Client: A tryptophan sits in a helix at the binding site of my target, a GNAT family acetyltransferase from Micropruina glycogenica.

Target: MSARCTLILRPLTAADEVPMRRMQAELAAEGFDLLPEGHTWAEVMGRAEREASGVDLEPGRVRADFLVAEVGRDVVGRASVRYALTDWLHHYGGHIGYAVAPAHRLKGYAGEMLRQSLQRLAAAGVDRALVTCDEGNVGSARVIEGAGGVLENVVDVGGGLMRRRYWIDVFTHA

Starting minibinder, 69 residues: MTFEELISQLPEEDRKLVLEKVAEQGTEKARKVVKAIVMLALSKGLVKNIEELLEYIDIKFEDTKEMQN

Folding the sequences together gives this model.
């Protein structure tokens, strides 16, 4: 039934609101909201557009792509690609963050999202990507290591949060 | 320093606001993330006052929504 389709990373559109808010609700059950409740979709898209352009950023924000992951007609996940590191990103978030909606996991989508995100960093002249995951997140660790991630350390980033911090040479994905 | 040690250095009213921000989170992971953000901001001197700290938390909390398996 499902067509064989390539995973595409793309900006938000007006049509994405329902599936993205659904994914936000699913991911909130696992720890965090992806998008704040109650914000208009126009505001959400406008914020993503400003961050992608790098113009008029709020203090503490960096140029970043907020990308929907789509396979066929399905929204399957989200990637965030940050082109510079703040203290917090260097400490916790890294250059690349990604989430795969629970119903779409274990299909190789995380690895493909990571690969395409690395290509975006390479095109922008970033030589090495910092990618992190929770210490116990074996799935993420395997994805990162499969992309050539070399573990730098495992740190308590504060409050008992243990993070694996990996560096990936982006040229291996050109 | 532990989270408790760092926030003990704040005025009592500021400490209470930080603890409220932690307690508002619906999951233990989210509460730990808020604590980690506070610890980084205070230990590196990234904010000047409680108003800046609360804003810093909100800004950085959006960067933490990374899920994977």
């Amino acid at each position: 039934m499902s067509a064989r389709c390539t995973l595409i990373l793309r900006p938000l559109t007006a049509a994405d609101e329902v599936p993205m808010r659904r994914m936000q609700a699913e991911l909130a059950a696992e720890g965090f909201d992806l998008l704040p409740e109650g914000h208009t979709w126009a505001e959400v898209m406008g914020r993503a557009e400003r961050e992608a352009s790098g113009v008029d950023l709020e203090p503490g924000r960096v140029r970043a792509d907020f990308l929907v992951a789509e396979v066929g007609r399905d929204v399957v996940g989200r990637a965030s690609v940050r082109y510079a590191l703040t203290d917090w990103l260097h400490h916790y978030g890294g250059h690349i963050g990604y989430a795969v909606a629970p119903a779409h996991r274990l299909k190789g989508y995380a690895g493909e999202m990571l690969r395409q995100s690395l290509q975006r960093l390479a095109a922008a002249g970033v030589d090495r990507a910092l990618v992190t995951c929770d210490e116990g997140n074996v799935g993420s660790a395997r994805v990162i290591e499969g992309a050539g991630g070399v573990l730098e350390n495992v740190v308590d980033v504060g409050g008992g949060l243990m993070r694996r911090r990996y560096w990936i040479d982006v040229f291996t994905h050109a | 320093m532990t989270f408790e040690e760092l926030i003990s250095q704040l005025p009592e009213e500021d400490r209470k606001l930080v603890l409220e921000k932690v307690a508002e989170q619906g999951t233990e992971k989210a509460r730990k993330v808020v604590k980690a953000i506070v610890m980084l901001a205070l230990s590196k001197g990234l904010v000047k006052n409680i108003e800046e700290l609360l804003e810093y938390i909100d800004i950085k909390f959006e960067d933490t929504k990374e899920m994977q398996n």

How do the two meet?

Consultant: That tryptophan, W88, lies against the binder's third and fourth helices, while the binder's tail reaches toward the target's R78, R82 and Y98. Every structure and effect here comes from a prediction model, with no binding measurements behind it. Mutated residues are always the binder's, and their contact partners are the target's.

Client: What does K32→A/A36→P/E66→S do?

Consultant: In helix 3, K32 rests on L161 and A36 on W88, V157 and G158; the tail's E66 forms a salt bridge with R82. Predicted affinity falls, and the mutant has no reliable placement. Proline may disrupt the helix, though any of the mutations could contribute.

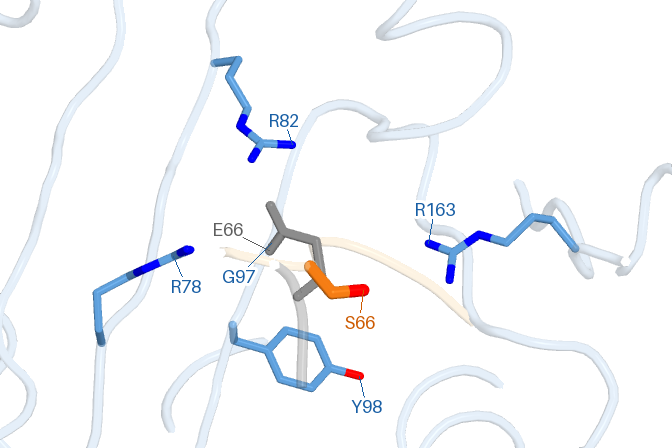
E66→S overlaid on the reference pose near R78 and R82, with the old side chain gray, the new one orange and target residues blue. Each close-up shows one of several predicted models, with close polar atoms joined by dashes; the text counts only contacts that most of the models share.

Client: And K32→L/A36→M/K65→N?

Consultant: The same helix positions change, along with K65, which lies against D33 and hydrogen-bonds to R78 through its backbone. This lowers predicted affinity and leaves the pose uncertain. Methionine may be too large for the space alanine occupies.

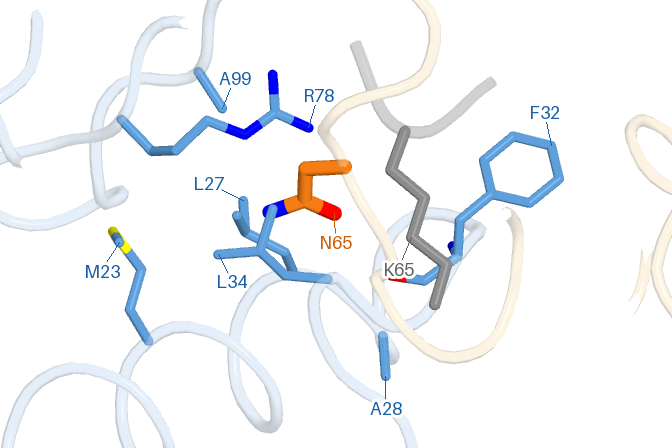
K65→N overlaid on the reference pose, near target F32, L34 and R78.

Client: What about Y56→L/I59→L/Q68→G?

Consultant: In helix 4, Y56 grazes W88 and I59's backbone bonds to R61; Q68 leans on Y98. Predicted affinity falls, with no dependable pose. Glycine plausibly costs the tail its packing against that tyrosine.

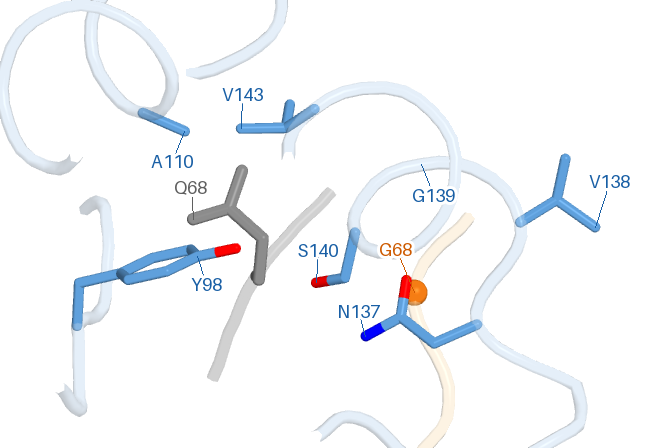
Q68→G overlaid on the reference pose, near target Y98 and N137.

Client: How does F61→R/E66→A compare?

Consultant: F61 has no lasting partner, and E66 pairs with R82. Predicted affinity is essentially unchanged, so the reference stays. The new arginine finds no steady contact, and the alanine only brushes Y98, suggesting that the salt bridge is dispensable.

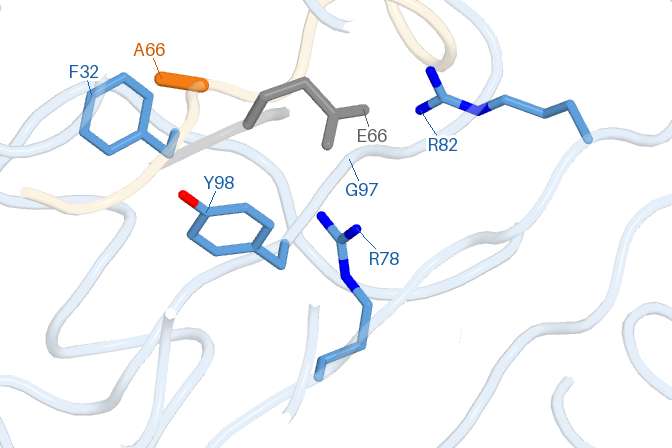
E66→A with target R78, R82 and Y98.

Client: What happens with L40→F/D63→G?

Consultant: L40, in helix 3, sits against D87, W88 and H91. D63, in helix 4, has a salt bridge to R61, packing on L89 and a backbone bond to R82. Predicted affinity rises, making this the reference.

F40 keeps leucine's partners, while G63 retains only the backbone bond. Binder K65 gains a salt bridge to D33 but loses its bond to R78; binder A36 loses its packing on W88, and K60 its backbone bond there. An aromatic ring may suit the tryptophan and histidine better, though the mutations share the credit.

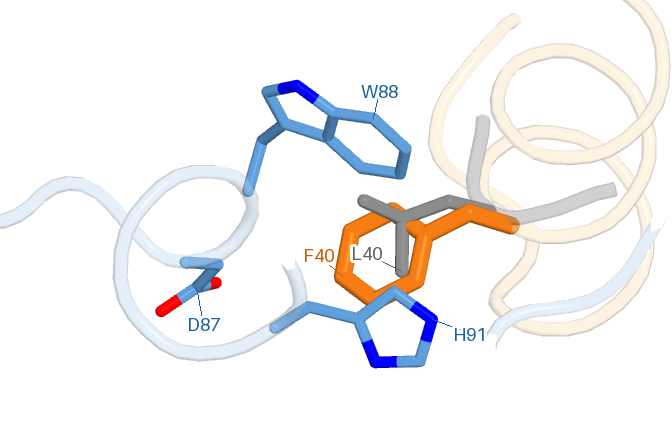
L40→F beside target D87, W88 and H91.

Client: From there, K29→L/F40→E/E66→H?

Consultant: K29, in helix 3, pairs with D134 near the like-charged R163. F40 covers the W88 patch, and E66 now makes backbone bonds to D33 and R78. Predicted affinity falls sharply, and no clear pose emerges. Leucine cannot keep the salt bridge, and glutamate would put negative charge beside D87; both are plausible costs.

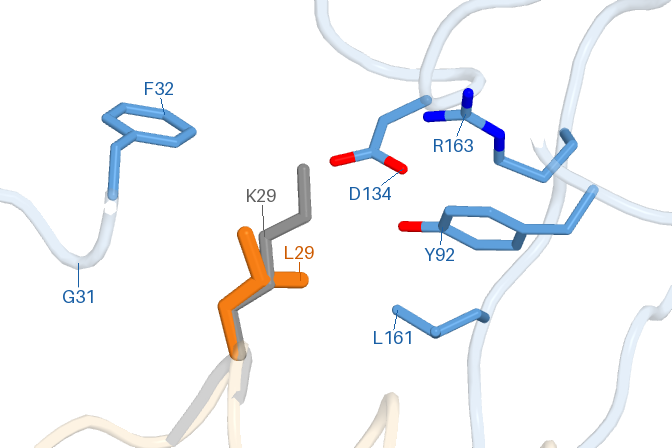
K29→L overlaid on the reference pose, near target D134 and R163.

Client: And F40→D/E66→V/Q68→E?

Consultant: Besides F40 and E66, this alters Q68, which now packs against F32 and A99 and hydrogen-bonds with Y98, V100 and N137. There is a large fall in predicted affinity, with the placement unresolved. Aspartate probably suits the aromatic patch poorly, and glutamate lacks the side-chain donor that glutamine can offer V100's backbone.

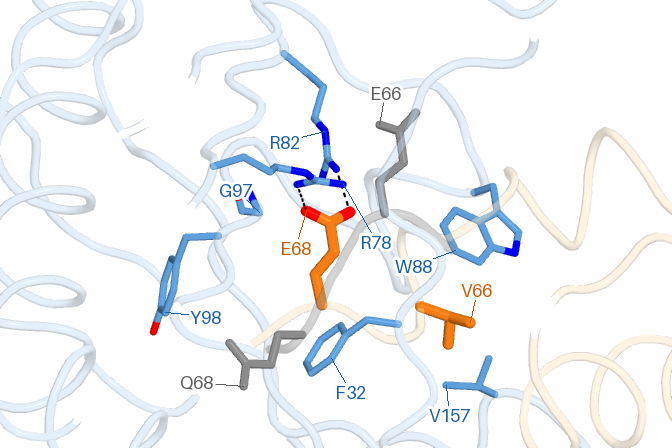
Q68→E and E66→V, with target F32, R78, R82 and Y98.

Client: What if only the tail changes, with E66→R/Q68→E/N69→H?

Consultant: E66 and Q68 have the contacts just described. N69 bonds to the backbones of I96, Y98 and T132, packs on Y98, and reaches R163 with its own backbone. Predicted affinity falls, and the model cannot settle on a pose. Losing both amides may unravel this network, and arginine could be repelled by R78.

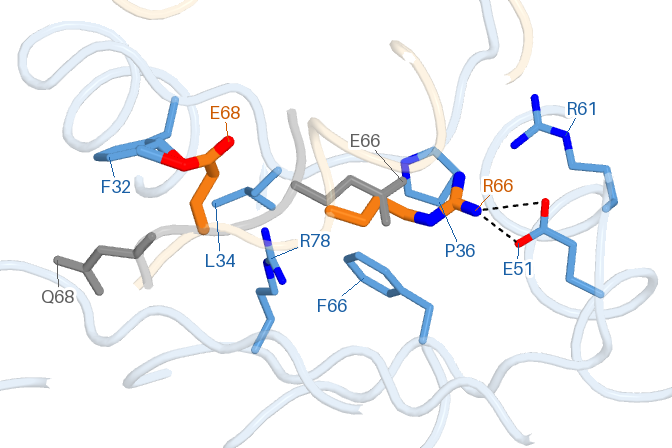
E66→R and Q68→E, with target F32, L34, R61 and R78.

Client: How does Y56→R/K60→E/G63→K fare?

Consultant: Y56 skims W88, K60 packs on it and bonds to G60's backbone, and G63's backbone bonds to R82. Predicted affinity falls steeply, without a trustworthy pose. Lysine at 63 may be unwelcome near the target's R61 and R82, but its effect is not isolated.

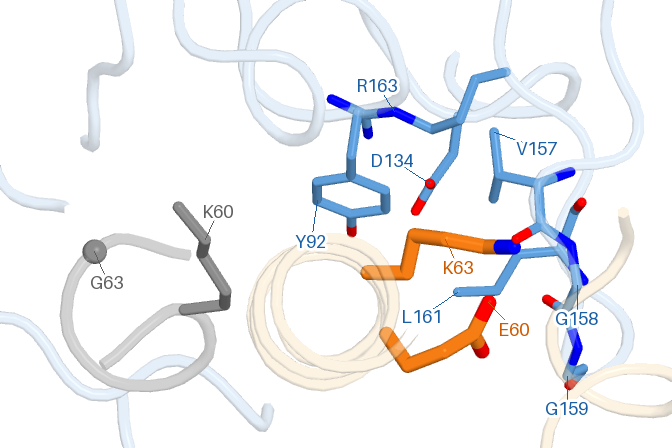
K60→E and G63→K overlaid on the reference pose, with target Y92, V157 and L161.

Client: And K60→E/G63→N/M67→D?

Consultant: K60 and G63 start as before, and the tail's M67 lies against R82, G93 and G97. Predicted affinity rises greatly, and this becomes the reference.

D67 forms salt bridges with both R78 and R82 while still touching G97. N63 keeps the R82 bond, adds a hydrogen bond to R61 and packs on L89. E60 bonds to T86 and rests on T86 and W88. An acid between two arginines is an attractive explanation, although all three may help. K60→E also appears in the previous mutant, so its companions evidently matter.

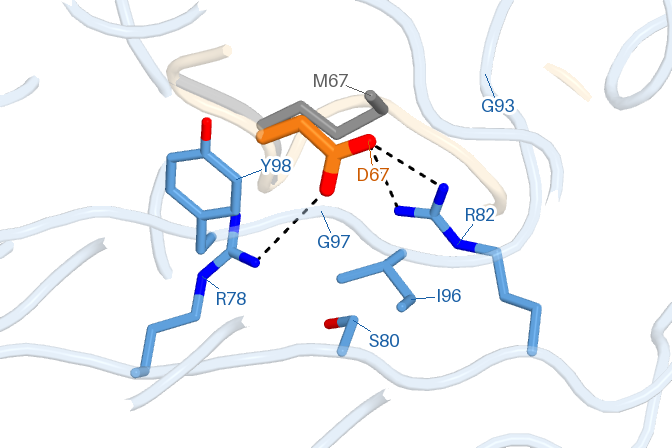
M67→D with target R78, R82 and G97.

Client: What comes of E60→K/N63→A/N69→T?

Consultant: E60 bonds to T86, N63 to R61, and N69 to the backbones of I96, Y98 and T132. The fall in predicted affinity is large, and the pose is doubtful. Alanine cannot make the side-chain bond to R61, and threonine may be too short to replace asparagine.

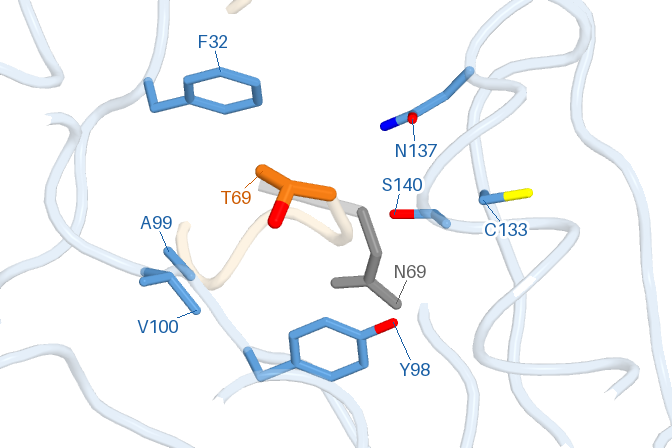
N69→T with target Y98, C133 and N137.

Client: And L17→K/M39→K/N63→F?

Consultant: L17, in helix 2, has no regular target contact. M39 touches G158, and N63 sits by R61 and L89. Predicted affinity falls a long way, with no convincing placement. Phenylalanine may crowd a polar spot, or the lysines may destabilize the binder.

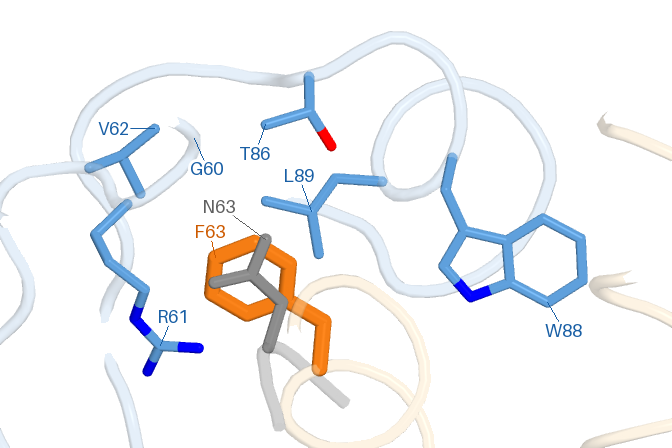
N63→F with target R61, W88 and L89.

Client: What about F40→Y/N63→E?

Consultant: F40 packs against D87, W88 and H91, while N63 hydrogen-bonds to R61. Predicted affinity again falls sharply, and the pose is unreliable. The contacts offer no clear explanation for such modest changes; the added hydroxyl or the longer acid may fit poorly.

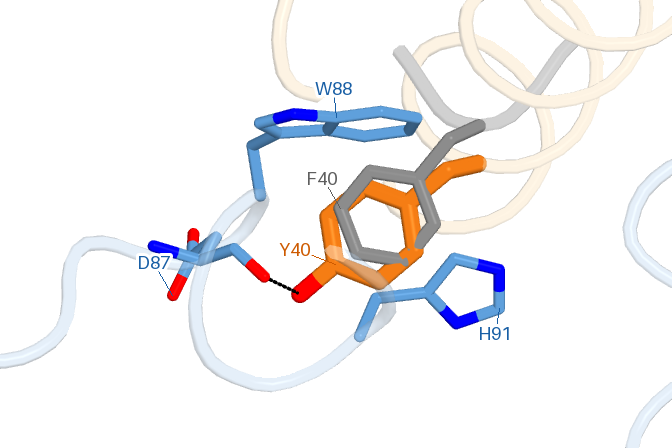
F40→Y beside target D87, W88 and H91.

Client: How about K29→R/I59→V/E66→G?

Consultant: K29 pairs with D134 and touches L161, and I59 rests on G60. E66 now packs against the target's L34 and F66, with a backbone bond to R78. Predicted affinity rises, and the mutant takes over as the reference.

R29 keeps the salt bridge, still near R163, and adds packing on F32, a hydrogen bond to Y92 and a backbone bond with G31. V59 still meets G60, and G66 keeps the R78 bond. Binder T27 gains contact with F32 and D33, and Q68 bonds to E30. Arginine's broad head may bridge more partners, while glycine may ease the tail's fit.

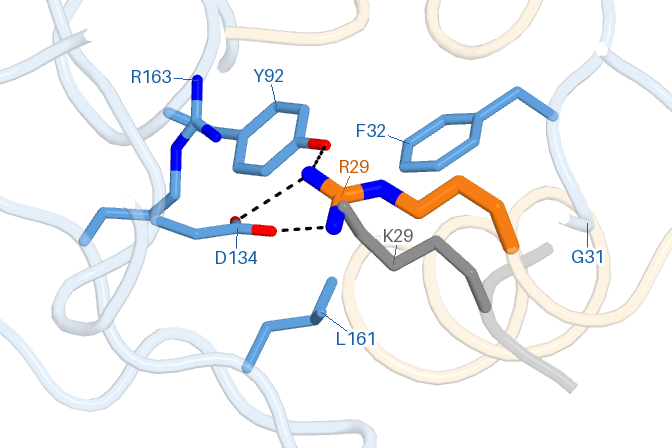
K29→R with target F32, Y92, D134 and R163.

Client: What does T27→L/A36→S/V59→F do?

Consultant: T27, in a loop, nestles against A28, G31, F32 and D33, bonding to G31's backbone. A36 again touches W88, V157 and G158, and V59 meets G60. Predicted affinity falls heavily, leaving no credible pose. Leucine lacks threonine's hydroxyl, serine adds polarity to a greasy contact, and phenylalanine adds bulk; any could be responsible.

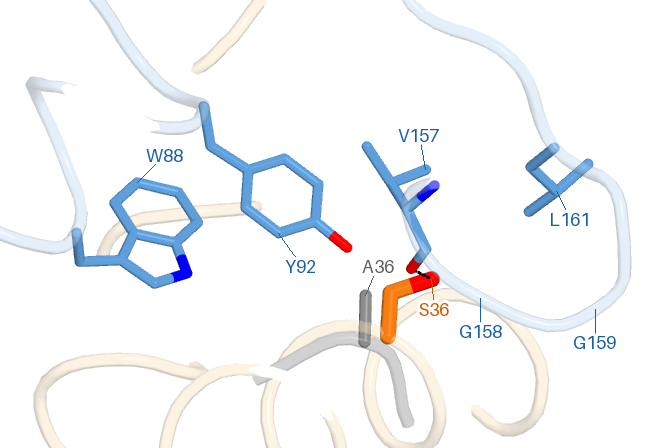
A36→S with target W88, V157 and G158.

Client: And K32→N/I37→W?

Consultant: K32 lies on L161 and I37 on W88. Predicted affinity falls. N32 touches G159 and L161, and W37 still meets W88. Binder V33, F61 and N63 gain packing on L161, D33 and R61 respectively, but T27 loses its G31 bond and its contact with F32 and D33. The helix may shift at that loop's expense.

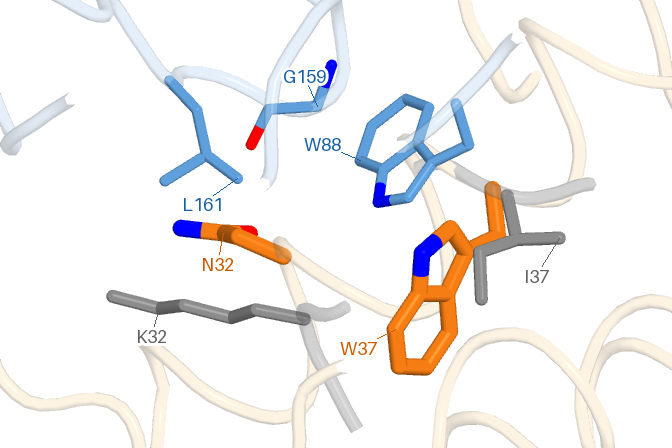
K32→N and I37→W with target W88, G159 and L161.

Client: What about R29→Y/F40→N/L46→A?

Consultant: R29 links F32, Y92 and D134, F40 spans D87, W88 and H91, and the loop residue L46 just reaches D87. The result is a large fall in predicted affinity. Y29 hydrogen-bonds to Y92 and D134 but cannot form a salt bridge. N40 touches only W88, and A46 has no steady partner. Binder V59 gains a backbone bond to R61, while T27 and K32 lose packing. The lost charge pair and smaller aromatic contact probably both matter.

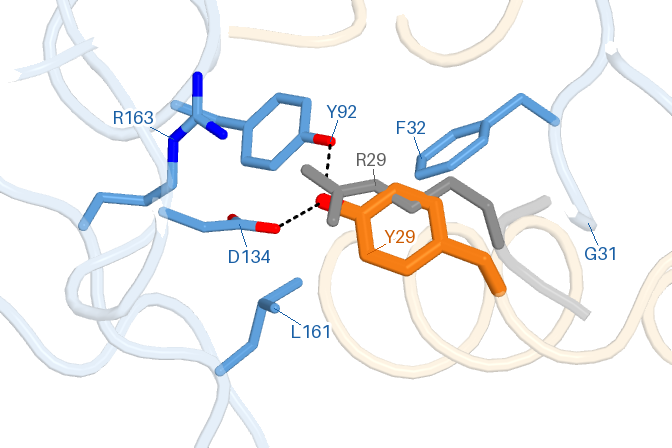
R29→Y with target F32, Y92 and D134.

Client: Which design comes out best overall?

Consultant: The one carrying K29→R/L40→F/I59→V/K60→E/D63→N/E66→G/M67→D. Its predicted affinity is far above the start's, and its interface is modelled with confidence.

Final sequence: MTFEELISQLPEEDRKLVLEKVAEQGTERARKVVKAIVMFALSKGLVKNIEELLEYIDVEFENTKGDQN

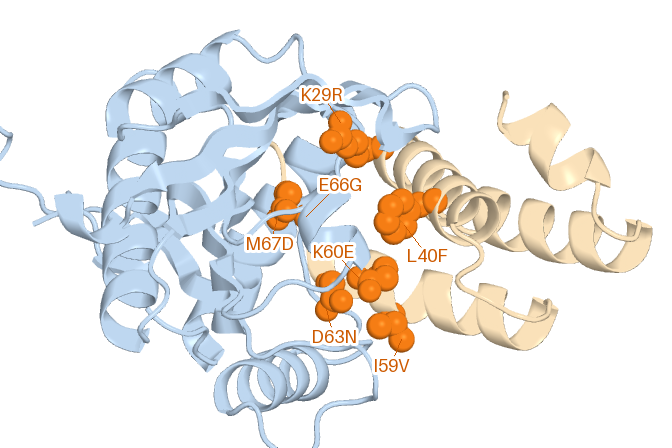
The final complex, with the target pale blue, the binder pale orange and side chains that differ from the start as orange spheres.

Client: So what does this target want from a binder?

Consultant: The predictions favor nonpolar packing around target W88, from phenylalanine at binder position 40, isoleucine at 37 and a small alanine at 36. They favor arginine at 29 for D134 and Y92, threonine at 27 for the G31 loop, and lysine at 32 against L161. In helix 4, they favor glutamate at 60 by T86 and asparagine at 63 by R61. In the tail, they favor glycine at 66, aspartate at 67 for R78 and R82, and the amides Q68 and N69 along the Y98 strand.

They argue against polar or acidic residues at 40, proline or bulk at 36, long or bulky side chains at 63, losing the positive charge at 29, and replacing the tail's amides. Because the mutations come in groups, each preference remains an inference.